Client: My target is an adhesin from Burkholderiaceae, or possibly one domain of it. The site is mostly a surface of beta strands, with some loop residues.

Target sequence: MQSIAVCAGLAGTPAAHAAGTFDGDWNVTLTCPKGADGASGYRYQFPVEIQQNVLHGEHGERDARGWLTLDGKLEPDGSATLVAQGLTVSPPHANTQAPYSYEVSAQFDATSGSGSRTTSRKCDFVFVKE

Starting minibinder, 68 residues: MSIFDRFTTEEIEIIISLAIKKNPEYARLLFKKMVRRAKKNPDDPTSEKKVEAAEKAFKKYGLEELIS

Predicted complex (target, then binder):
């Protein structure tokens, strides 16, 4: 619920947003296509919380297949470099897991955002504010 | 490129608070990593201040026994 002081405090530039604009509960849909090496595509949906432009989200349970965390900070213009961290399956043993991480380049506005993995398989992130 | 290096001490307090709300056991593991990092870098006051910020987050949620 937003009582609006619409005096446009940060309207001086199109990229700048008022403090607290991004804060709240969000949902992200992470979609990764099938890899060139034949790795299966996948899609995760999970909650994300932003507070004072700091972002944290977690998919799954630690030590479970598909566990992943997302962390970062948003700049006033809505841009962000986020870090995804998770576990992967070792090729020789399906139940063996190893940690991995990658960067996500993202852009947010007041109610939506988008991001993409910047290395290896191009995974897309779609953020929607609750 | 460590996650801890990306954030200021104020931002560390926030990210640890968010992690506590989601998964306090994971937040505890993050704290232990921060302490190990600070011990490895005794000449870096930034690492120590970040540990203090994380402790403040645990205290705020009444969970300082998890990190004592």
């Amino acid at each position: 619920m937003q009582s609006i002081a619409v005096c446009a405090g940060l309207a001086g530039t199109p990229a700048a947003h008022a403090a607290g604009t991004f804060d709240g509960d969000w949902n992200v849909t992470l979609t990764c296509p099938k890899g060139a090496d034949g790795a299966s595509g996948y899609r995760y949906q999970f909650p994300v919380e932003i507070q004072q432009n700091v972002l944290h989200g977690e998919h799954g349970e630690r030590d479970a297949r598909g566990w992943l965390t997302l962390d970062g900070k948003l700049e006033p213009d809505g841009s962000a470099t986020l870090v995804a961290q998770g576990l992967t399956v070792s090729p020789p043993h399906a139940n063996t897991q190893a940690p991995y991480s990658y960067e996500v380049s993202a852009q947010f506005d007041a109610t939506s955002g988008s991001g993409s993995r910047t290395t290896s398989r191009k995974c897309d992130f779609v953020f929607v504010k609750e | 490129m460590s996650i801890f290096d990306r954030f200021t001490t104020e931002e560390i307090e926030i990210i640890i608070s968010l992690a506590i709300k989601k998964n306090p056991e994971y937040a505890r593991l993050l704290f232990k990593k921060m302490v190990r990092r600070a011990k490895k870098n005794p000449d870096d006051p930034t690492s120590e201040k970040k540990v203090e910020a994380a402790e403040k987050a645990f205290k705020k949620y009444g969970l300082e026994e998890l990190i004592s």

Consultant: Every structure and outcome here comes from computational prediction, with no assay behind it. Each trial mutates the best binder so far, which we call the reference.

Client: What do Met1Arg and Lys21Tyr together do to complex formation?

Consultant: It is predicted to be strongly disfavoured. Binder Met1 only grazes target Glu103, but Lys21, on helix 1, forms a salt bridge with target Glu49 that tyrosine cannot make. That loss may be why the variant has no reliable placement, though neither mutation is isolated.

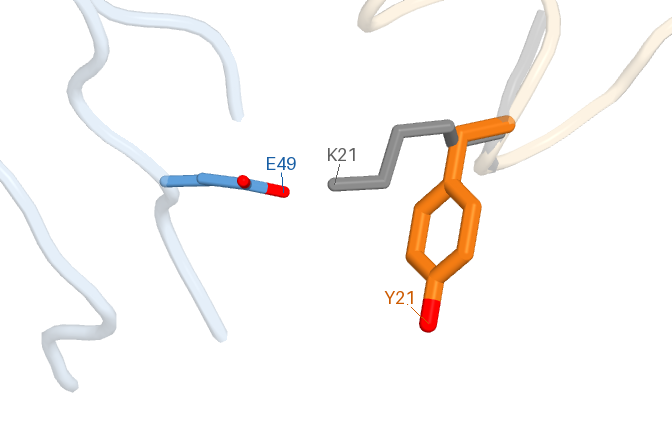
Lys21Tyr is overlaid on the earlier pose by target Glu49, with the old side chain gray, the new one orange and the target blue. The close-ups each come from a single predicted structure, whose polar contacts are dashed; the description keeps to bonds found in a majority of the models.

Client: How would you classify Leu18Met?

Consultant: Affinity-enhancing in the prediction, so it becomes the reference. In helix 1, leucine rests against target Glu49, Gln51 and His56. Methionine keeps these and adds target Val54 and Leu55, perhaps because its flexible, unbranched chain follows the strand surface more closely.

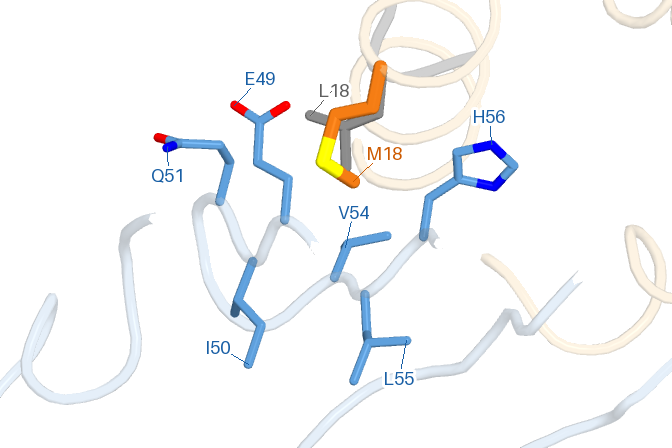
Leu18Met is shown with target Glu49, Gln51, Val54, Leu55 and His56.

Client: Which binds more tightly, Glu11Lys or the reference?

Consultant: The reference, by a wide predicted margin. Binder Glu11, on helix 1, lies against target Val54 and pairs with target Lys73. Lysine would turn that attraction into repulsion, a likely reason why the model cannot place the variant with confidence.

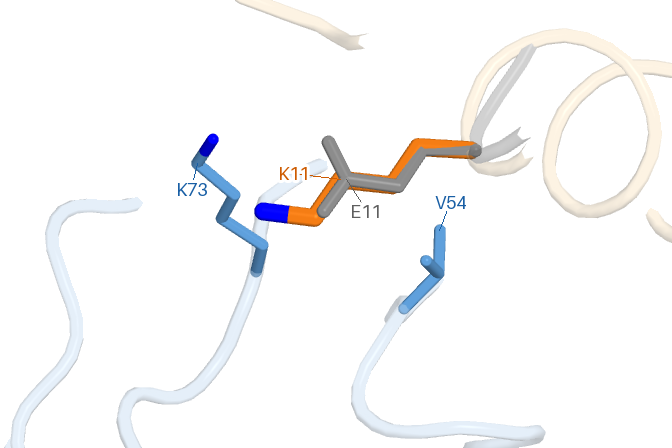
Glu11Lys is overlaid on the earlier pose beside target Val54 and Lys73.

Client: Summarise the effect of Arg6His, Phe7Arg and Ile14Met.

Consultant: Greatly reduced predicted binding, with no dependable pose. In the reference, binder loop residue Arg6 makes a salt bridge to target Glu103, and its neighbour Phe7 covers target Gly72 and Lys73. Binder Ile14 meets target Gln51, Gln52 and Val54. Losing the bridge and bringing a positive charge near target Lys73 could both hurt.

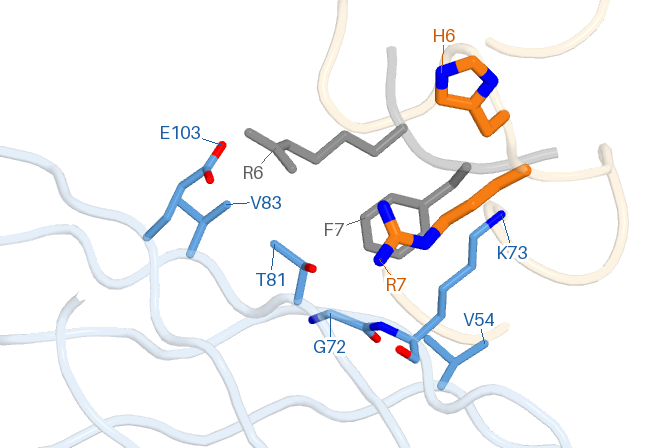
Arg6His and Phe7Arg are overlaid on the earlier pose near target Gly72, Lys73, Val83 and Glu103.

Client: What is expected of complex formation with Arg6Met and Leu29Phe?

Consultant: It is predicted to be heavily disfavoured, and the binder sits differently. Position 6 leaves target Lys73, Val83 and Glu103 for target Tyr42, Tyr100 and Arg121. Position 29 leaves target Arg62 and merely brushes target Gln97. The arginine's charge may help hold the original arrangement.

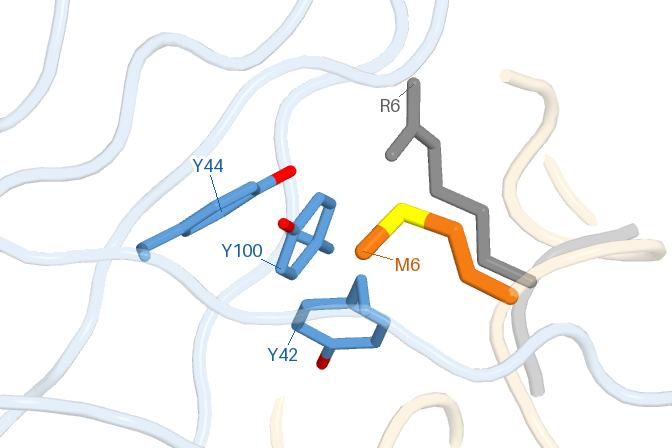
Arg6Met is shown near target Tyr42, Tyr44 and Tyr100, with the old binder laid onto the new pose.

Client: How do you class Ala19Lys with Lys22Leu?

Consultant: Sharply affinity-reducing, as modelled. Binder Ala19 tucks against target His56, while binder Lys22 hardly reaches target Pro47 and Glu58. A long lysine may not fit where a methyl group does, but the variant's placement is too uncertain to tell.

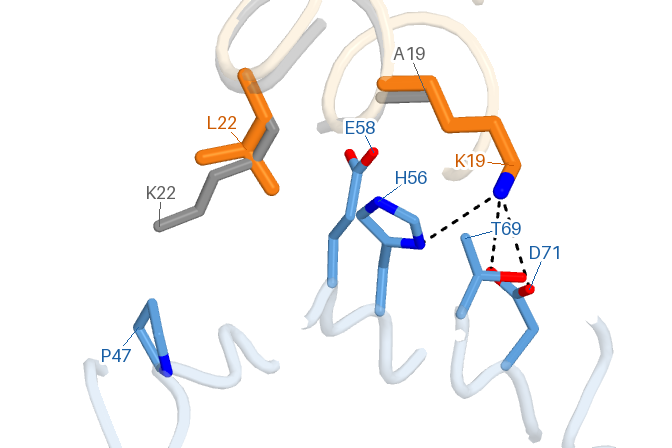
Ala19Lys and Lys22Leu are shown with target Pro47, His56 and Glu58.

Client: Compare Ile14Glu plus Met18Arg with the reference.

Consultant: The reference is predicted to bind far more tightly. Both original side chains are nonpolar and flank target Gln51 and Val54. Charged replacements are costly to shield from water, which may explain why no convincing complex emerges.

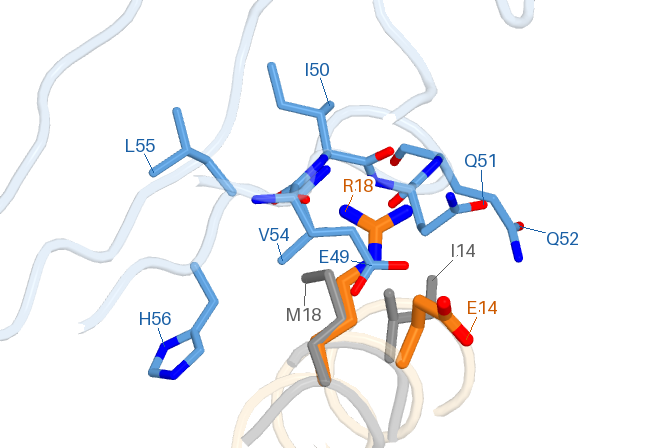
Ile14Glu and Met18Arg are overlaid on the earlier pose by target Glu49, Gln51, Val54 and His56.

Client: What is the binding consequence of Lys33Arg?

Consultant: Predicted binding is essentially unaltered, and the reference stays. Lys33, on binder helix 2, has no lasting target contact. Arginine comes near the like-charged target Arg62, apparently at little cost.

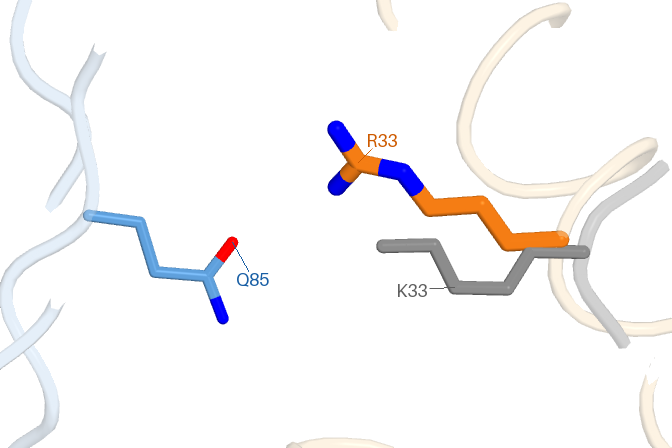
Lys33Arg is shown with target Gln85.

Client: How do Ile14Lys, Ile15Tyr and Ala19Gly affect complex formation?

Consultant: It is predicted to be much less favourable, with no settled pose. Both binder isoleucines contact target Val54, and the alanine meets target His56. Lysine adds charge, tyrosine adds bulk, and glycine removes a methyl group and tends to loosen helices. Any of these could contribute.

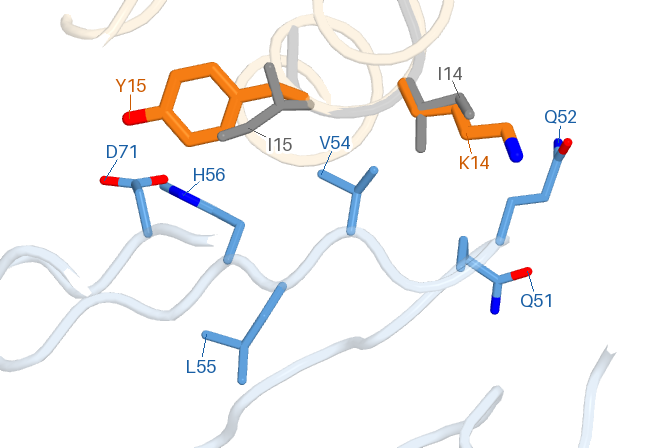
Ile14Lys and Ile15Tyr are overlaid on the earlier pose near target Gln51, Gln52, Val54 and Asp71.

Client: Is Ile3Val with Asn23Met enhancing, reducing or neutral?

Consultant: Affinity-reducing, by prediction. At binder loop position 3, the shorter valine keeps target Val83 but loses target Asp71. Binder Asn23 hydrogen-bonds to target Glu58, whereas methionine only skims that region. Binder Arg6 also loses contact with target Val83, so several losses may add up.

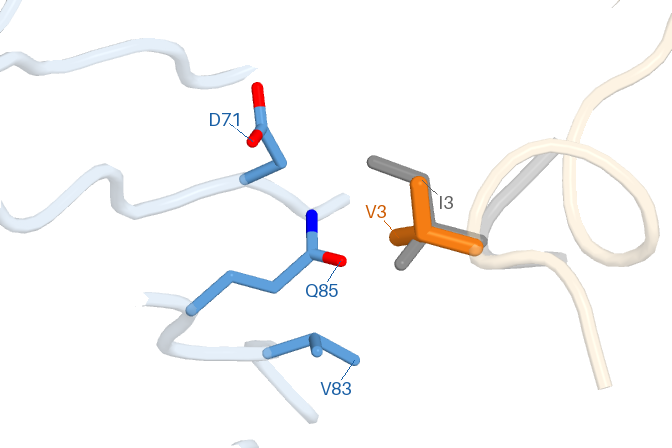
Ile3Val is shown with target Asp71, Val83 and Gln85.

Client: Which is tighter, the reference or a variant with Ile3Thr, Ile15Lys and Met18Gln?

Consultant: The reference is expected to be much tighter. These nonpolar side chains cover target Asp71, Val83 and the patch around target Val54. Making all three polar or charged probably strips away hydrophobic packing, and the variant cannot be placed reliably.

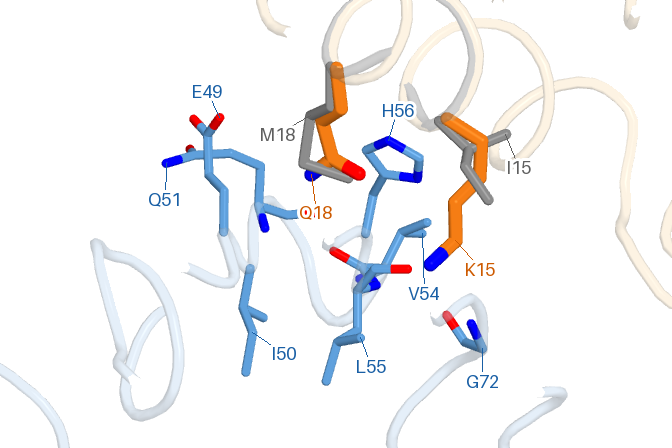
Ile15Lys and Met18Gln are overlaid on the earlier pose by target Gln51, Val54, His56 and Gly72.

Client: Sum up Leu29Glu with Glu65Lys.

Consultant: Enhanced predicted binding, and both mutations enter the reference. Binder Leu29 touches target Arg62, but glutamate has no steady partner, nor does either residue at position 65 in helix 4. Binder Phe7 also loses contact with target Lys73. The contacts do not explain this gain.

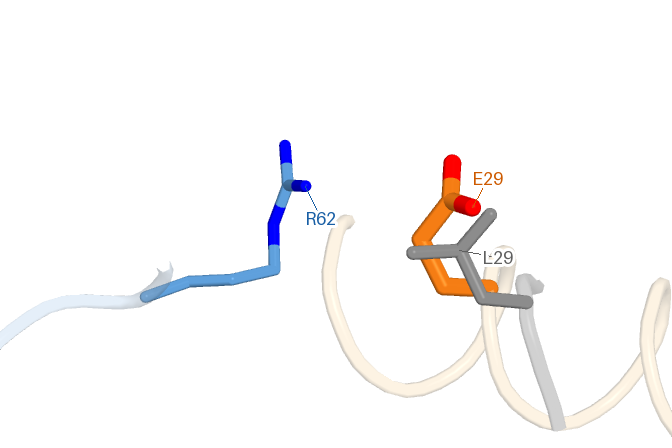
Leu29Glu is shown with target Arg62.

Client: Predict complex formation for Ile3Leu with Glu48Leu.

Consultant: It is computed to be strongly disfavoured. Binder position 3 keeps target Val83 and trades target Gln85 for Asp71, while binder Glu11 gains packing against target Lys73. Position 48, in helix 3, has no stable target contact either way. None of this accounts for so large a drop.

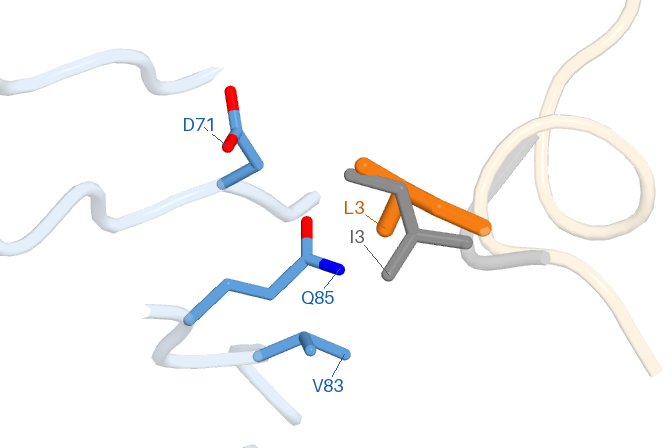
Ile3Leu is shown with target Asp71, Val83 and Gln85.

Client: Classify Ile3Leu combined with Lys33Arg and Lys40Ala.

Consultant: Predicted to be affinity-enhancing, so all three are kept. Binder Leu3 and Glu11 show the same contact changes as in the previous trial, and positions 33 and 40 make no steady target contact. The opposite outcomes therefore seem to depend on the accompanying mutations, and leucine alone can take neither credit nor blame.

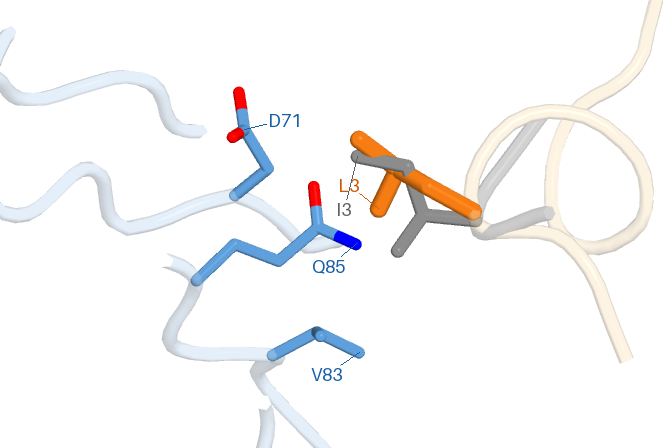
Ile3Leu is shown in this variant beside target Asp71, Val83 and Gln85.

Client: How does Leu3Phe with Lys22Arg compare with the reference?

Consultant: The variant is predicted to bind more tightly and becomes the reference. Phenylalanine keeps target Asp71 and exchanges target Val83 for Gln85. Arginine settles against target Pro47, which lysine scarcely reaches. Both offer flat groups that may suit a strand surface, though their contributions cannot be separated.

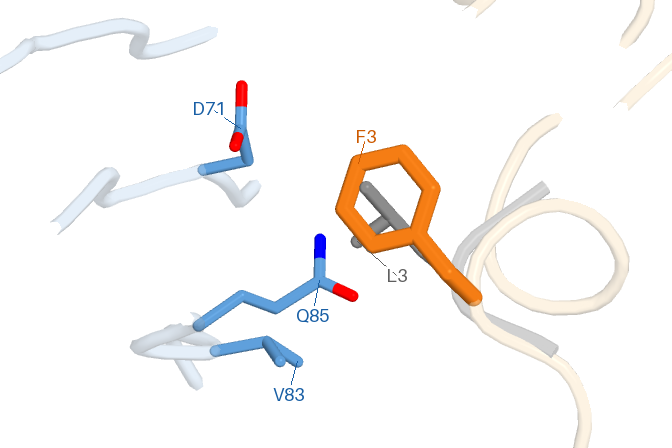
Leu3Phe is shown with target Asp71, Val83 and Gln85.

Client: What does the reversal Met18Leu mean for binding?

Consultant: Predicted binding is about the same, so methionine stays. Leucine gives up target Val54 and Leu55, while binder Tyr26 gains target His56, possibly compensating. Methionine's earlier advantage appears to depend on the surrounding design.

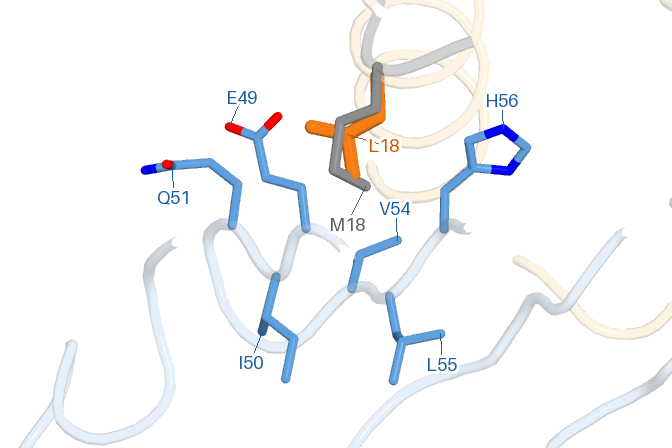
Met18Leu is shown with target Glu49, Gln51, Val54, Leu55 and His56.

Client: What does Arg6Gln do to complex formation?

Consultant: It is predicted to be strongly disfavoured. Glutamine makes a backbone hydrogen bond to target Lys73 but loses the packing against target Val83 and the salt bridge to target Glu103. New contacts from binder Phe3 to target Val83 and binder Ile15 to target Asp71 do not compensate. This single mutation suggests that arginine's charge and reach matter.

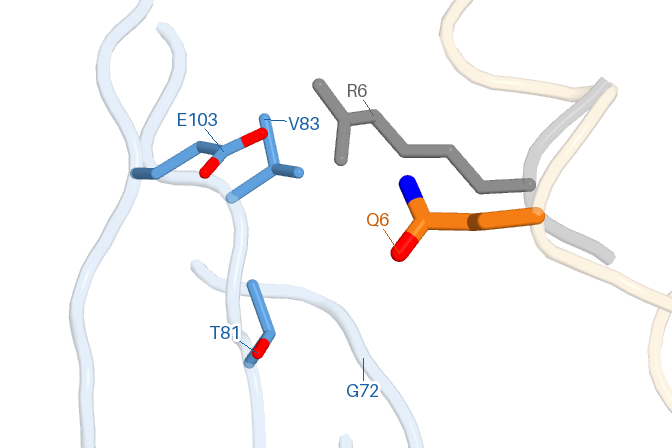
Arg6Gln is shown with target Gly72, Thr81, Val83 and Glu103.

Client: Which design is best overall?

Consultant: The one carrying Ile3Phe, Leu18Met, Lys22Arg, Leu29Glu, Lys33Arg, Lys40Ala and Glu65Lys. Its predicted binding is far better than the starting design's, and its interface is modelled with confidence.

Final sequence: MSFFDRFTTEEIEIIISMAIKRNPEYARELFKRMVRRAKANPDDPTSEKKVEAAEKAFKKYGLEKLIS

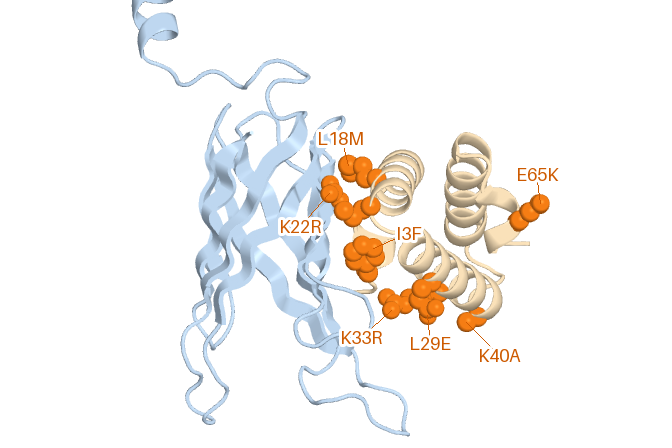
The final complex shows the target in pale blue and the binder in pale orange, with side chains changed from the start as orange spheres.

Client: So what does this target want from a binder?

Consultant: The predictions favour a nonpolar face on helix 1 over target Val54 and His56: isoleucines at 14 and 15, methionine or leucine at 18, and a small alanine at 19. Around it they favour complementary charges, with binder Arg6, Glu11 and Lys21 meeting target Glu103, Lys73 and Glu49 respectively. Single mutations support the first two pairs.

At the edges, the favoured design has Phe3 and Phe7 near target Asp71, Arg22 on target Pro47, Asn23 bonded to target Glu58, and Tyr26 on target Trp67 and Thr69, though none is tested alone. The predictions argue against breaking the salt bridges and, on the evidence of combined mutations, against putting charged side chains into the nonpolar face.